The target is a bacterial MarR family EPS-associated transcriptional regulator.

Target sequence: MSASAEESSLRVLRLLEKNPQLTQRELAVELGVSLGKANYCVQALLTKGFIKLQNFRGSNNKLAYAYLLTPSGIAAKSNLALSFLQIKMAEYERLRAEIELLQRETGVVALHGGVVNQMDVT

Starting nanobody, numbered sequentially rather than by an antibody scheme: QVQLQESGGGLVQPGGSLRLSCAASGSDFDELNFGWYRQAPGKQRELVAAIFALGITDYADSVKGRFTISRDNAKNTVYLQMNSLKPEDTAVYYCTAYLQRDNVEYWGQGTQVTVSS

Folding the sequences together gives this model.
Amino acid sequence: MSASAEESSLRVLRLLEKNPQLTQRELAVELGVSLGKANYCVQALLTKGFIKLQNFRGSNNKLAYAYLLTPSGIAAKSNLALSFLQIKMAEYERLRAEIELLQRETGVVALHGGVVNQMDVT
Amino acid sequence: QVQLQESGGGLVQPGGSLRLSCAASGSDFDELNFGWYRQAPGKQRELVAAIFALGITDYADSVKGRFTISRDNAKNTVYLQMNSLKPEDTAVYYCTAYLQRDNVEYWGQGTQVTVSS
């Protein structure tokens, strides 16, 4: 699964865990994607069994629904979060190495806390 | 604002079939959940079929296997195919829609279905 696909799945699972009654249009807005893409993501999670639709038969609003994470969905969320973290850690290490190279070339040192001091290049 | 218009009701013999239609006008058709309620004289209104987002359906036990709810997005229309009709299916049938984002419910005026010899 690509980093983009993993991030999208994780974000949908997070959003539905926080607010199970989000509609596909609301999900699309939150994700910054088309309604069709949001629908595809929700359908994929339903097909994989990571979420289920629960209607509220006992409420005044029997046409209301929620998307609930299943036990396998909770496990998948955790595994996706770990996988995405490892991707981000690798990106962080590459960026750190690039910054260190640039600092040696320019003589600028970035300090912890965001303050940058100039130092002499030898 | 959503407006719903039912059609297709009438008189039918036991064992017969009817197809109810519900034309929806207004915005947000793709976000609406739709249902068919029925109410017989002296009885409480009951939900007989629902079609949710992504086409997921649900039915009352009394109509499972006999009734089928569907939607045609090109025509903004919801259907209820009623087969193997019984006298106890006699009722006024109402099309309903729910916009979950706004917590707003819409109702049609109803169409009479009568099943008798």

All structures and effects on binding described here are computed estimates, and none has been tested by experiment.

The first candidate carries E31D, G35A, I56L and D58Q. Of the two, the starting design and this variant, the better predicted binder is the starting design, which remains the incumbent. There, binder E31 forms a salt bridge with target R25, G35 grazes target L63, I56 rests against target L46 and L53, and D58 bonds to target N55 and R57. The variant cannot be placed reliably, so its contacts are unknown. Shortening one acid and neutralizing another could both weaken the charge pairing.

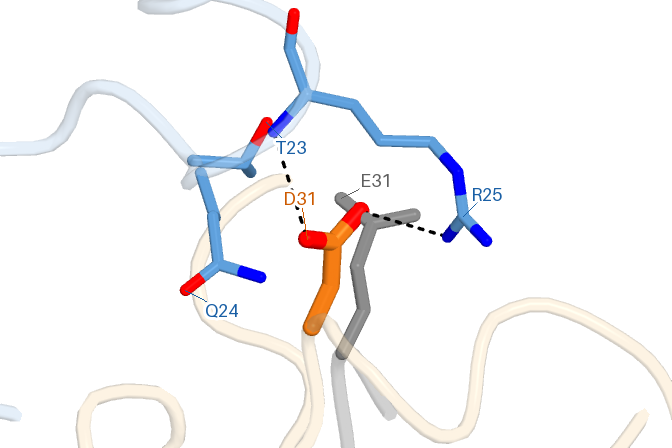
E31D near target T23, Q24 and R25, with the old side chain gray, the new one orange and target residues blue. Here and below, any dashes link polar atoms that lie close in one sampled model; some don't hold up in repeat predictions, and the text doesn't count them.

D30S and A53D on the binder: predicted binding is up against the incumbent, and both mutations are carried forward. In CDR2, A53 hardly reaches the target, whereas D53 hydrogen-bonds to target Q24, Y65 and Y67. A carboxylate is a natural acceptor for these amide and hydroxyl groups, which makes it the likelier source of the gain. In CDR1, S30 replaces a salt bridge to target R25 with a hydrogen bond. Binder R101 also no longer holds its positive charge close to that arginine.

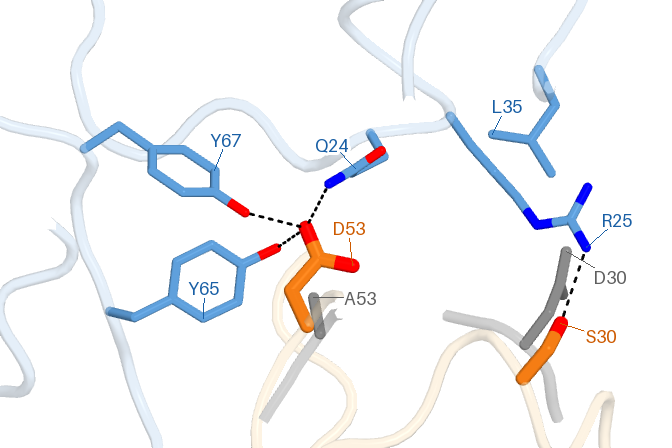
A53D and D30S with target Q24, R25, L35, Y65 and Y67.

Following L54F and T96R, predicted binding is enhanced, and this candidate becomes the incumbent. Binder L54 lies against target Q24, N39, V42 and Q43, while the larger F54 ring settles on target L53 and Y65. In CDR3, T96 only skims target L63, but R96 is long enough to lie along it and hydrogen-bond to target N61. Either mutation could account for the gain, which comes despite the loss of the salt bridge between binder E31 and target R25.

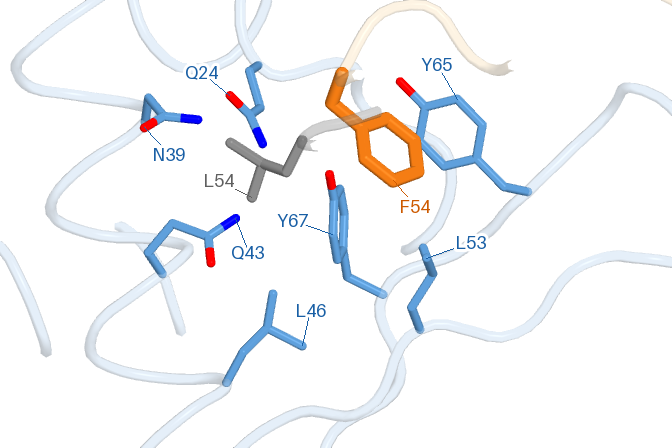
L54F among target Q24, N39, Q43, L46, L53, Y65 and Y67.

With D28P and S30I, affinity is expected to decrease, so the incumbent stays. Binder position 28 has no lasting contact with the target as either residue. I30 leans on target R25 but cannot make the serine's hydrogen bond, and the return of the binder's E31 salt bridge does not rescue the candidate. The cost may lie in the missing hydroxyl or in proline constraining CDR1.

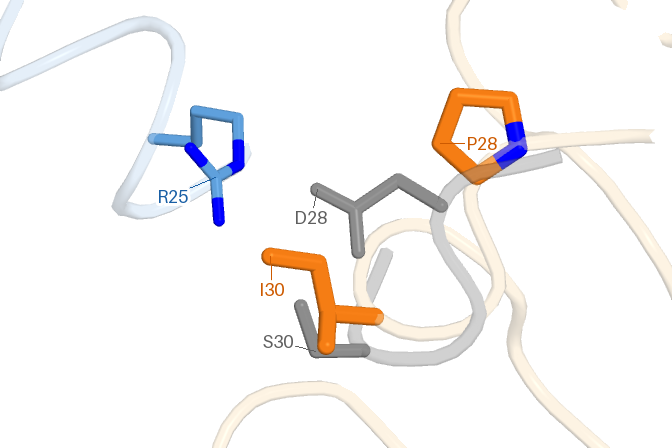
S30I and D28P with target R25.

For the S30D and R96T variant, the computed verdict is detrimental, and it is dropped. Both mutations restore starting residues. Binder D30 and E31 again form salt bridges with target R25, while T96 gives up the hydrogen bond to target N61 and most of the contact with L63. This suggests that the arginine's reach is worth more than extra charge pairing at target R25, although the two mutations are not separated.

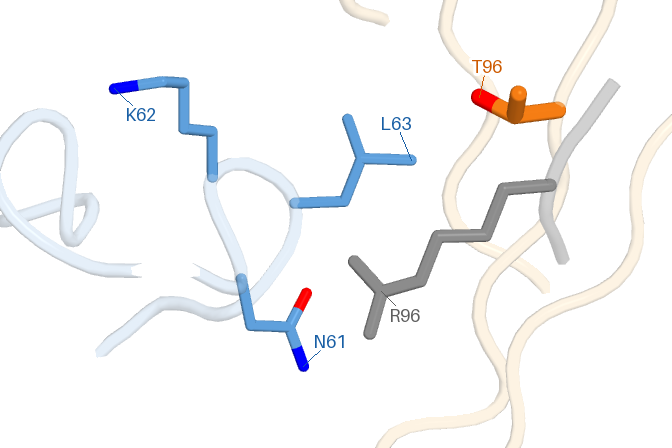
R96T beside target N61, K62 and L63.

As for D53W with F54A, the binder ends up much worse in predicted binding, and neither is kept. In the incumbent, binder D53 hydrogen-bonds to target Y65, and F54 covers target L53 and Y65. W53 spreads over target Q24, N39, V42, Y65 and Y67 and bonds to both tyrosines, while A54 offers a backbone hydrogen bond to target Q43. Elsewhere, hydrogen bonds from binder S30, Y59 and Q100 to target R25, R57 and Q21, respectively, disappear. The bulky indole may gain local contact by displacing the rest of the binder.

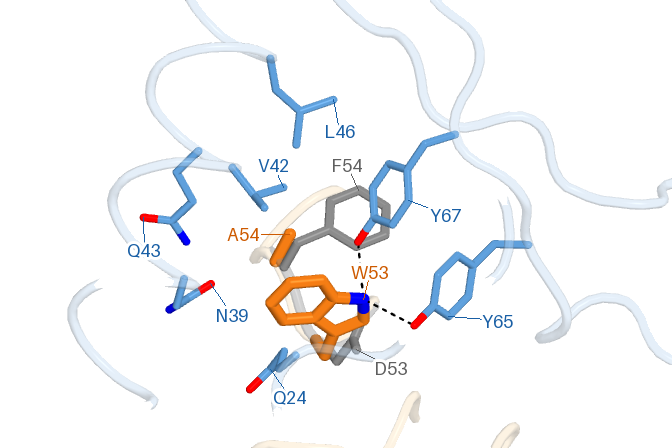
D53W and F54A, with the old binder laid onto the new pose, among target Q24, N39, V42, Q43, L46, Y65 and Y67.

The next candidate combines D28G, F54P, D58E and R96T. Of the two, the incumbent is the better predicted binder by a wide margin. Binder position 28 stays off the interface, but P54 retains only glancing contacts in place of the ring's packing, and T96 again loses target N61. E58 keeps its charge yet rests on target L53, abandoning the aspartate's bonds to target N55 and R57. With several anchors weakened together, no single mutation can be blamed.

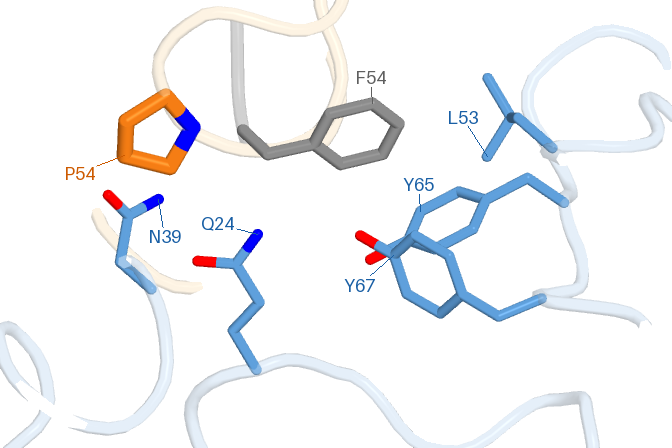
F54P with target Q24, N39, L53, Y65 and Y67.

F34L, D53E, F54L and R96T on the binder: predicted binding is sharply down, and the incumbent holds. Binder position 34 just brushes target L63 either way. E53 keeps the hydrogen bond to target Y65 and adds one to the backbone of Q24, while L54 moves from target L53 and Y65 to Q24, N39 and V42. T96 once more lacks the bond to target N61. Since the longer acid still finds partners, losing the ring and the arginine is the more plausible cause.

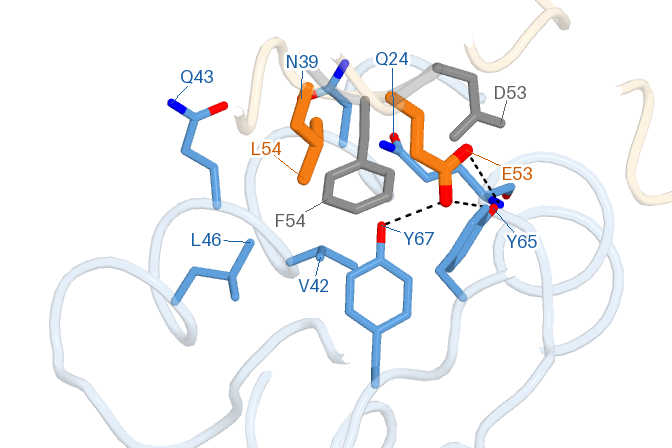
F54L and D53E, with the old binder laid onto the new pose, among target Q24, N39, V42, Q43, L46, Y65 and Y67.

Following N33S, F34L, L99R and R101I, modeled binding improves, and all four enter the incumbent. Binder S33 preserves the asparagine's hydrogen bond to the backbone of target L63 and also nestles against that residue. L34 remains marginal, and position 99 has no steady partner before or after. Where R101 touches target E26, I101 contacts both R25 and E26. Removing a positive charge near target R25 may help, and binder E31 does regain its salt bridge there, though S30 loses its hydrogen bond. Binder D53 also shifts from target Y65 toward Q24.

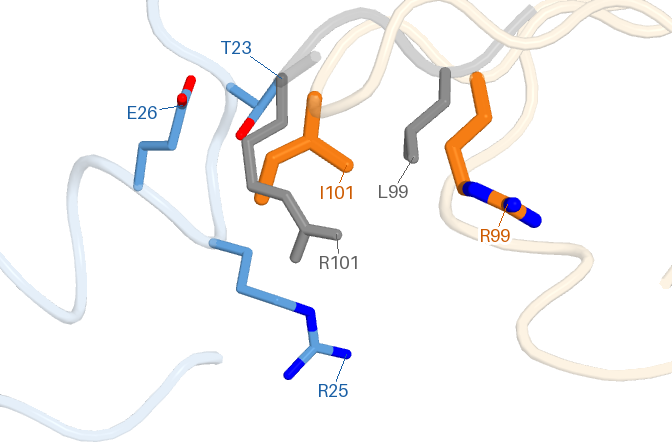
R101I and L99R with target T23, R25 and E26.

With F52W and Q100H, affinity is predicted to fall steeply, and the candidate is set aside. In the incumbent, binder F52 fits among target L53, N55, L63 and Y65. Binder Q100 lies against target T23 and Y65 and hydrogen-bonds to the backbone of Q21 and Y65. The variant has no trustworthy pose. Tryptophan may be too large for its site, and histidine may not reproduce the reach of the glutamine amide.

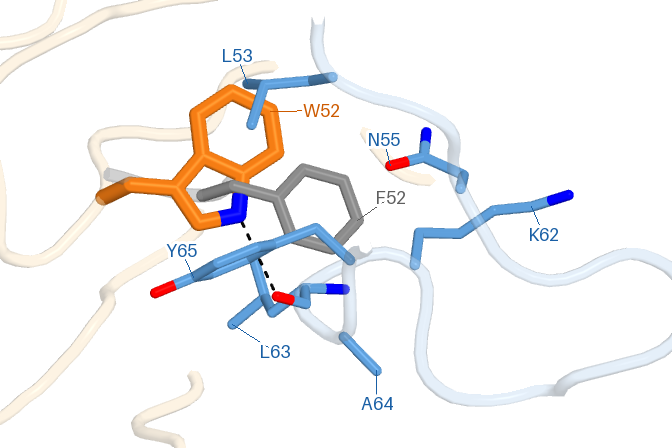
F52W among target L53, N55, K62, L63, A64 and Y65.

For E31D with F54L, the computed verdict is detrimental, leaving the incumbent in place. Binder D31 keeps both the packing and the salt bridge with target R25. F54, which in this incumbent spans target Q24, N39, V42, Q43 and L46, becomes a leucine that reaches only Q24 and V42. Neighboring binder D53 also loses its hydrogen bonds to target Q24 and Y67. The contacts point to position 54, where a broad ring seems to cover the target's helical surface better than leucine.

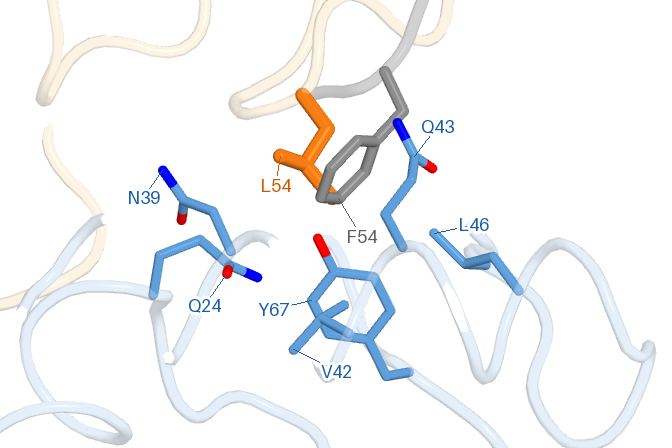
F54L against target Q24, N39, V42, Q43, L46 and Y67.

As for F54I with D58E, the binder comes out far weaker in the prediction, and both are discarded. Binder I54 touches target Q24 and L53 and makes a backbone hydrogen bond to Q43, but leaves N39, V42 and L46. E58 loses the salt bridge to target R57 and scarcely reaches N55, and binder S33 lets go of target L63. Glutamate has again failed to reproduce the bonds of D58, suggesting that length matters here as well as charge.

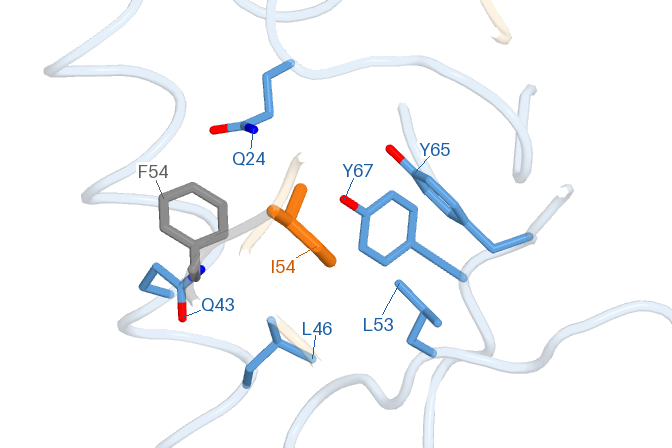
F54I, with the old binder laid onto the new pose, near target Q24, Q43, L46, L53, Y65 and Y67.

Another candidate brings together G35W, A50T, F52M and Y98L. Of the two, the incumbent is by far the better predicted binder. All four original binder residues border target L63: G35 and A50 lightly, F52 and Y98 closely, with Y98 also contacting target N61 and A64. The variant's placement is too uncertain to read contacts from. Enlarging the small residues while removing two aromatic rings plausibly spoils the hollow that receives this leucine.

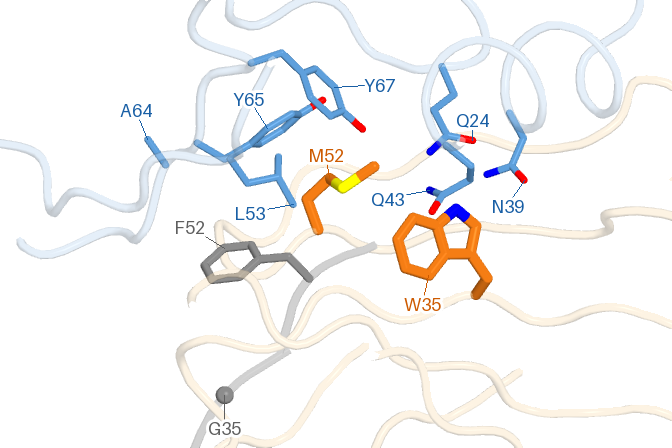
F52M and G35W with target Q24, N39, Q43, L53, A64, Y65 and Y67.

G55D and Y59S on the binder: predicted binding is up, making this candidate the incumbent. Binder position 55 has no stable target contact as glycine or aspartate. Y59 has none in the preceding incumbent, whereas S59 makes a backbone hydrogen bond to target R57. Earlier designs make that same bond with tyrosine, so it does not require serine. A small adjustment of CDR2 may be responsible, but the contacts explain the gain only partly.

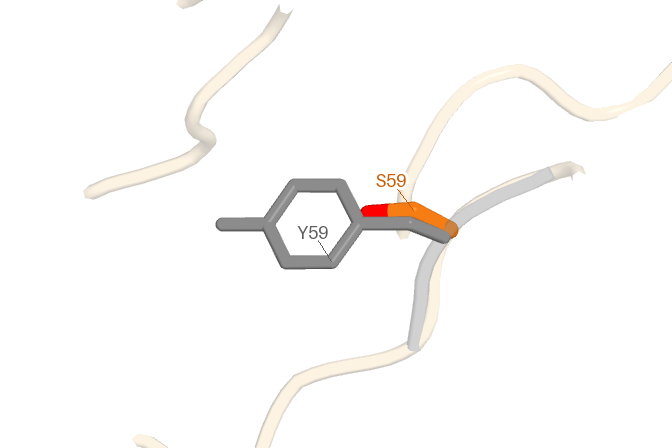
Y59S, with no target residue close enough to be drawn.

Following L34Y and Q100V, predicted binding is greatly reduced, and the incumbent is unchanged. Binder L34 has only slight contact with target L63, while Q100 bonds to the backbone of target Q21 and Y65. No dependable pose emerges for the variant. Valine is short and has no polar group to make those bonds, although the tyrosine could also disturb the nanobody's own packing.

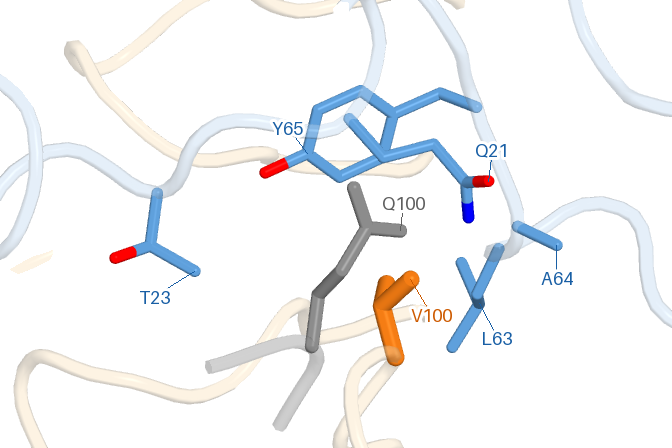
Q100V near target Q21, T23, L63, A64 and Y65.

With G35F, A50G, F52Y and I56A, affinity is expected to drop substantially, and none is adopted. The modeled complex is unreliable, so only the old contacts offer clues. Binder F35 adds bulk where glycine borders target L63, and G50 removes a methyl group near the same leucine. Y52 brings a hydroxyl into a largely nonpolar site, while A56 is probably too short to replace isoleucine against target L46 and L53.

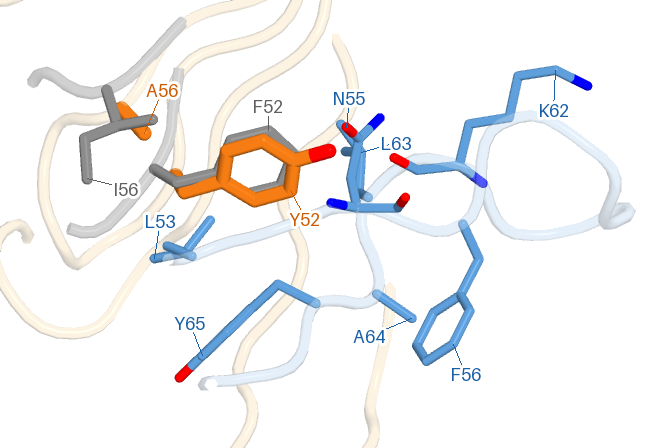
F52Y and I56A, with the variant laid onto the earlier design's pose, near target L53, N55, F56, K62, L63, A64 and Y65.

For the I56D, D58A, A97M and Q100M variant, the computed verdict is strongly detrimental, and the incumbent stands. This candidate also lacks a credible pose. Binder D56 puts a charge where isoleucine meets target L46 and L53, and A58 removes the acid that pairs with target R57. M97 enlarges a residue at the edge of target L63. M100 has roughly glutamine's length but no amide for the target backbone. Any of these could contribute.

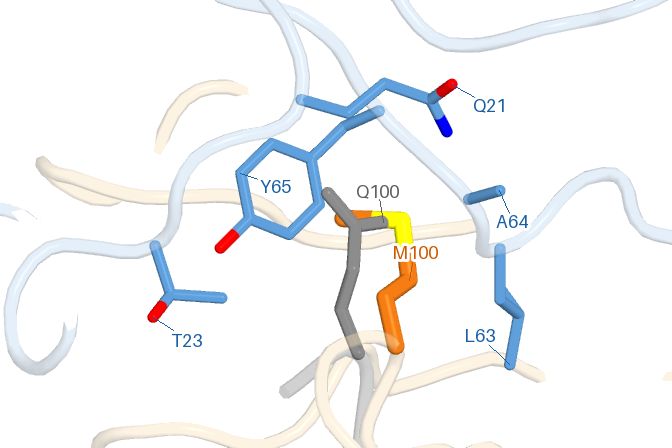
Q100M, with the variant laid onto the earlier design's pose, near target Q21, T23, L63, A64 and Y65.

As for D58L with R96L, the binder ends up much worse in modeled binding, and both are rejected. Binder L58 still touches target N55, and L96 still touches target L63, but the hydrogen bonds to target N55 and N61 and the salt bridge to R57 are gone. Binder S33 and S59 also lose their hydrogen bonds to target L63 and R57. Nonpolar contact appears to be a poor substitute for polar bonding along this target loop.

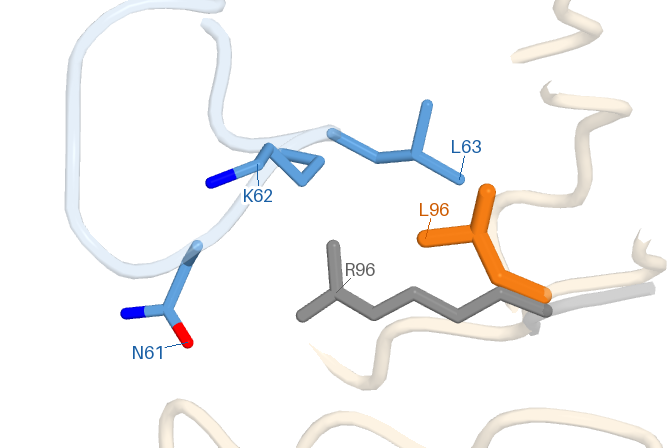
R96L beside target N61, K62 and L63.

The best design overall is the incumbent established by G55D and Y59S, which also carries D30S, N33S, F34L, A53D, L54F, T96R, L99R and R101I. It is predicted to bind far better than the starting nanobody, and its interface is modeled with confidence.

Its sequence is: QVQLQESGGGLVQPGGSLRLSCAASGSDFSELSLGWYRQAPGKQRELVAAIFDFDITDSADSVKGRFTISRDNAKNTVYLQMNSLKPEDTAVYYCRAYRQIDNVEYWGQGTQVTVSS

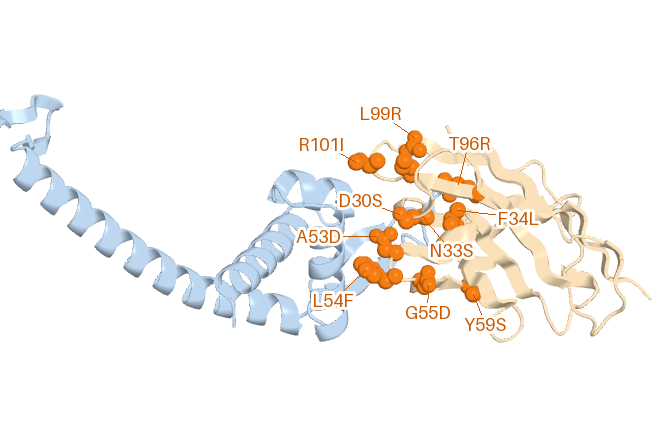
The whole final complex, with the target pale blue, the binder pale orange and side chains that differ from the start as orange spheres.

The predictions favor a nonpolar center bordered by well-placed polar groups, though every candidate changes several residues, so individual preferences are inferences. On the binder, CDR2 supplies much of that center: F52 among target L53, N55, L63 and Y65, an aromatic F54 across the helix bearing target N39 to L46, and I56 against target L46 and L53. Target L63 is further enclosed by binder S33, R96 and Y98, with a small residue favored at binder position 35.

Around this center, the models favor short acids on the binder, D53 for target Q24 and Y67 and D58 for target N55 and R57. They also favor the long hydrogen-bonding side chains of binder R96, for target N61, and Q100, for the backbone of target Q21 and Y65. Target R25 suits an acid at binder position 31 and an uncharged neighbor at 101, though restoring its salt bridges does not by itself secure a better prediction.

The predictions argue against shrinking binder F54, lengthening or neutralizing D58, stripping the polar group from R96, or putting tryptophan at position 53. Every candidate that alters binder G35, F52, I56 or Q100 loses a reliable pose, so these are best preserved.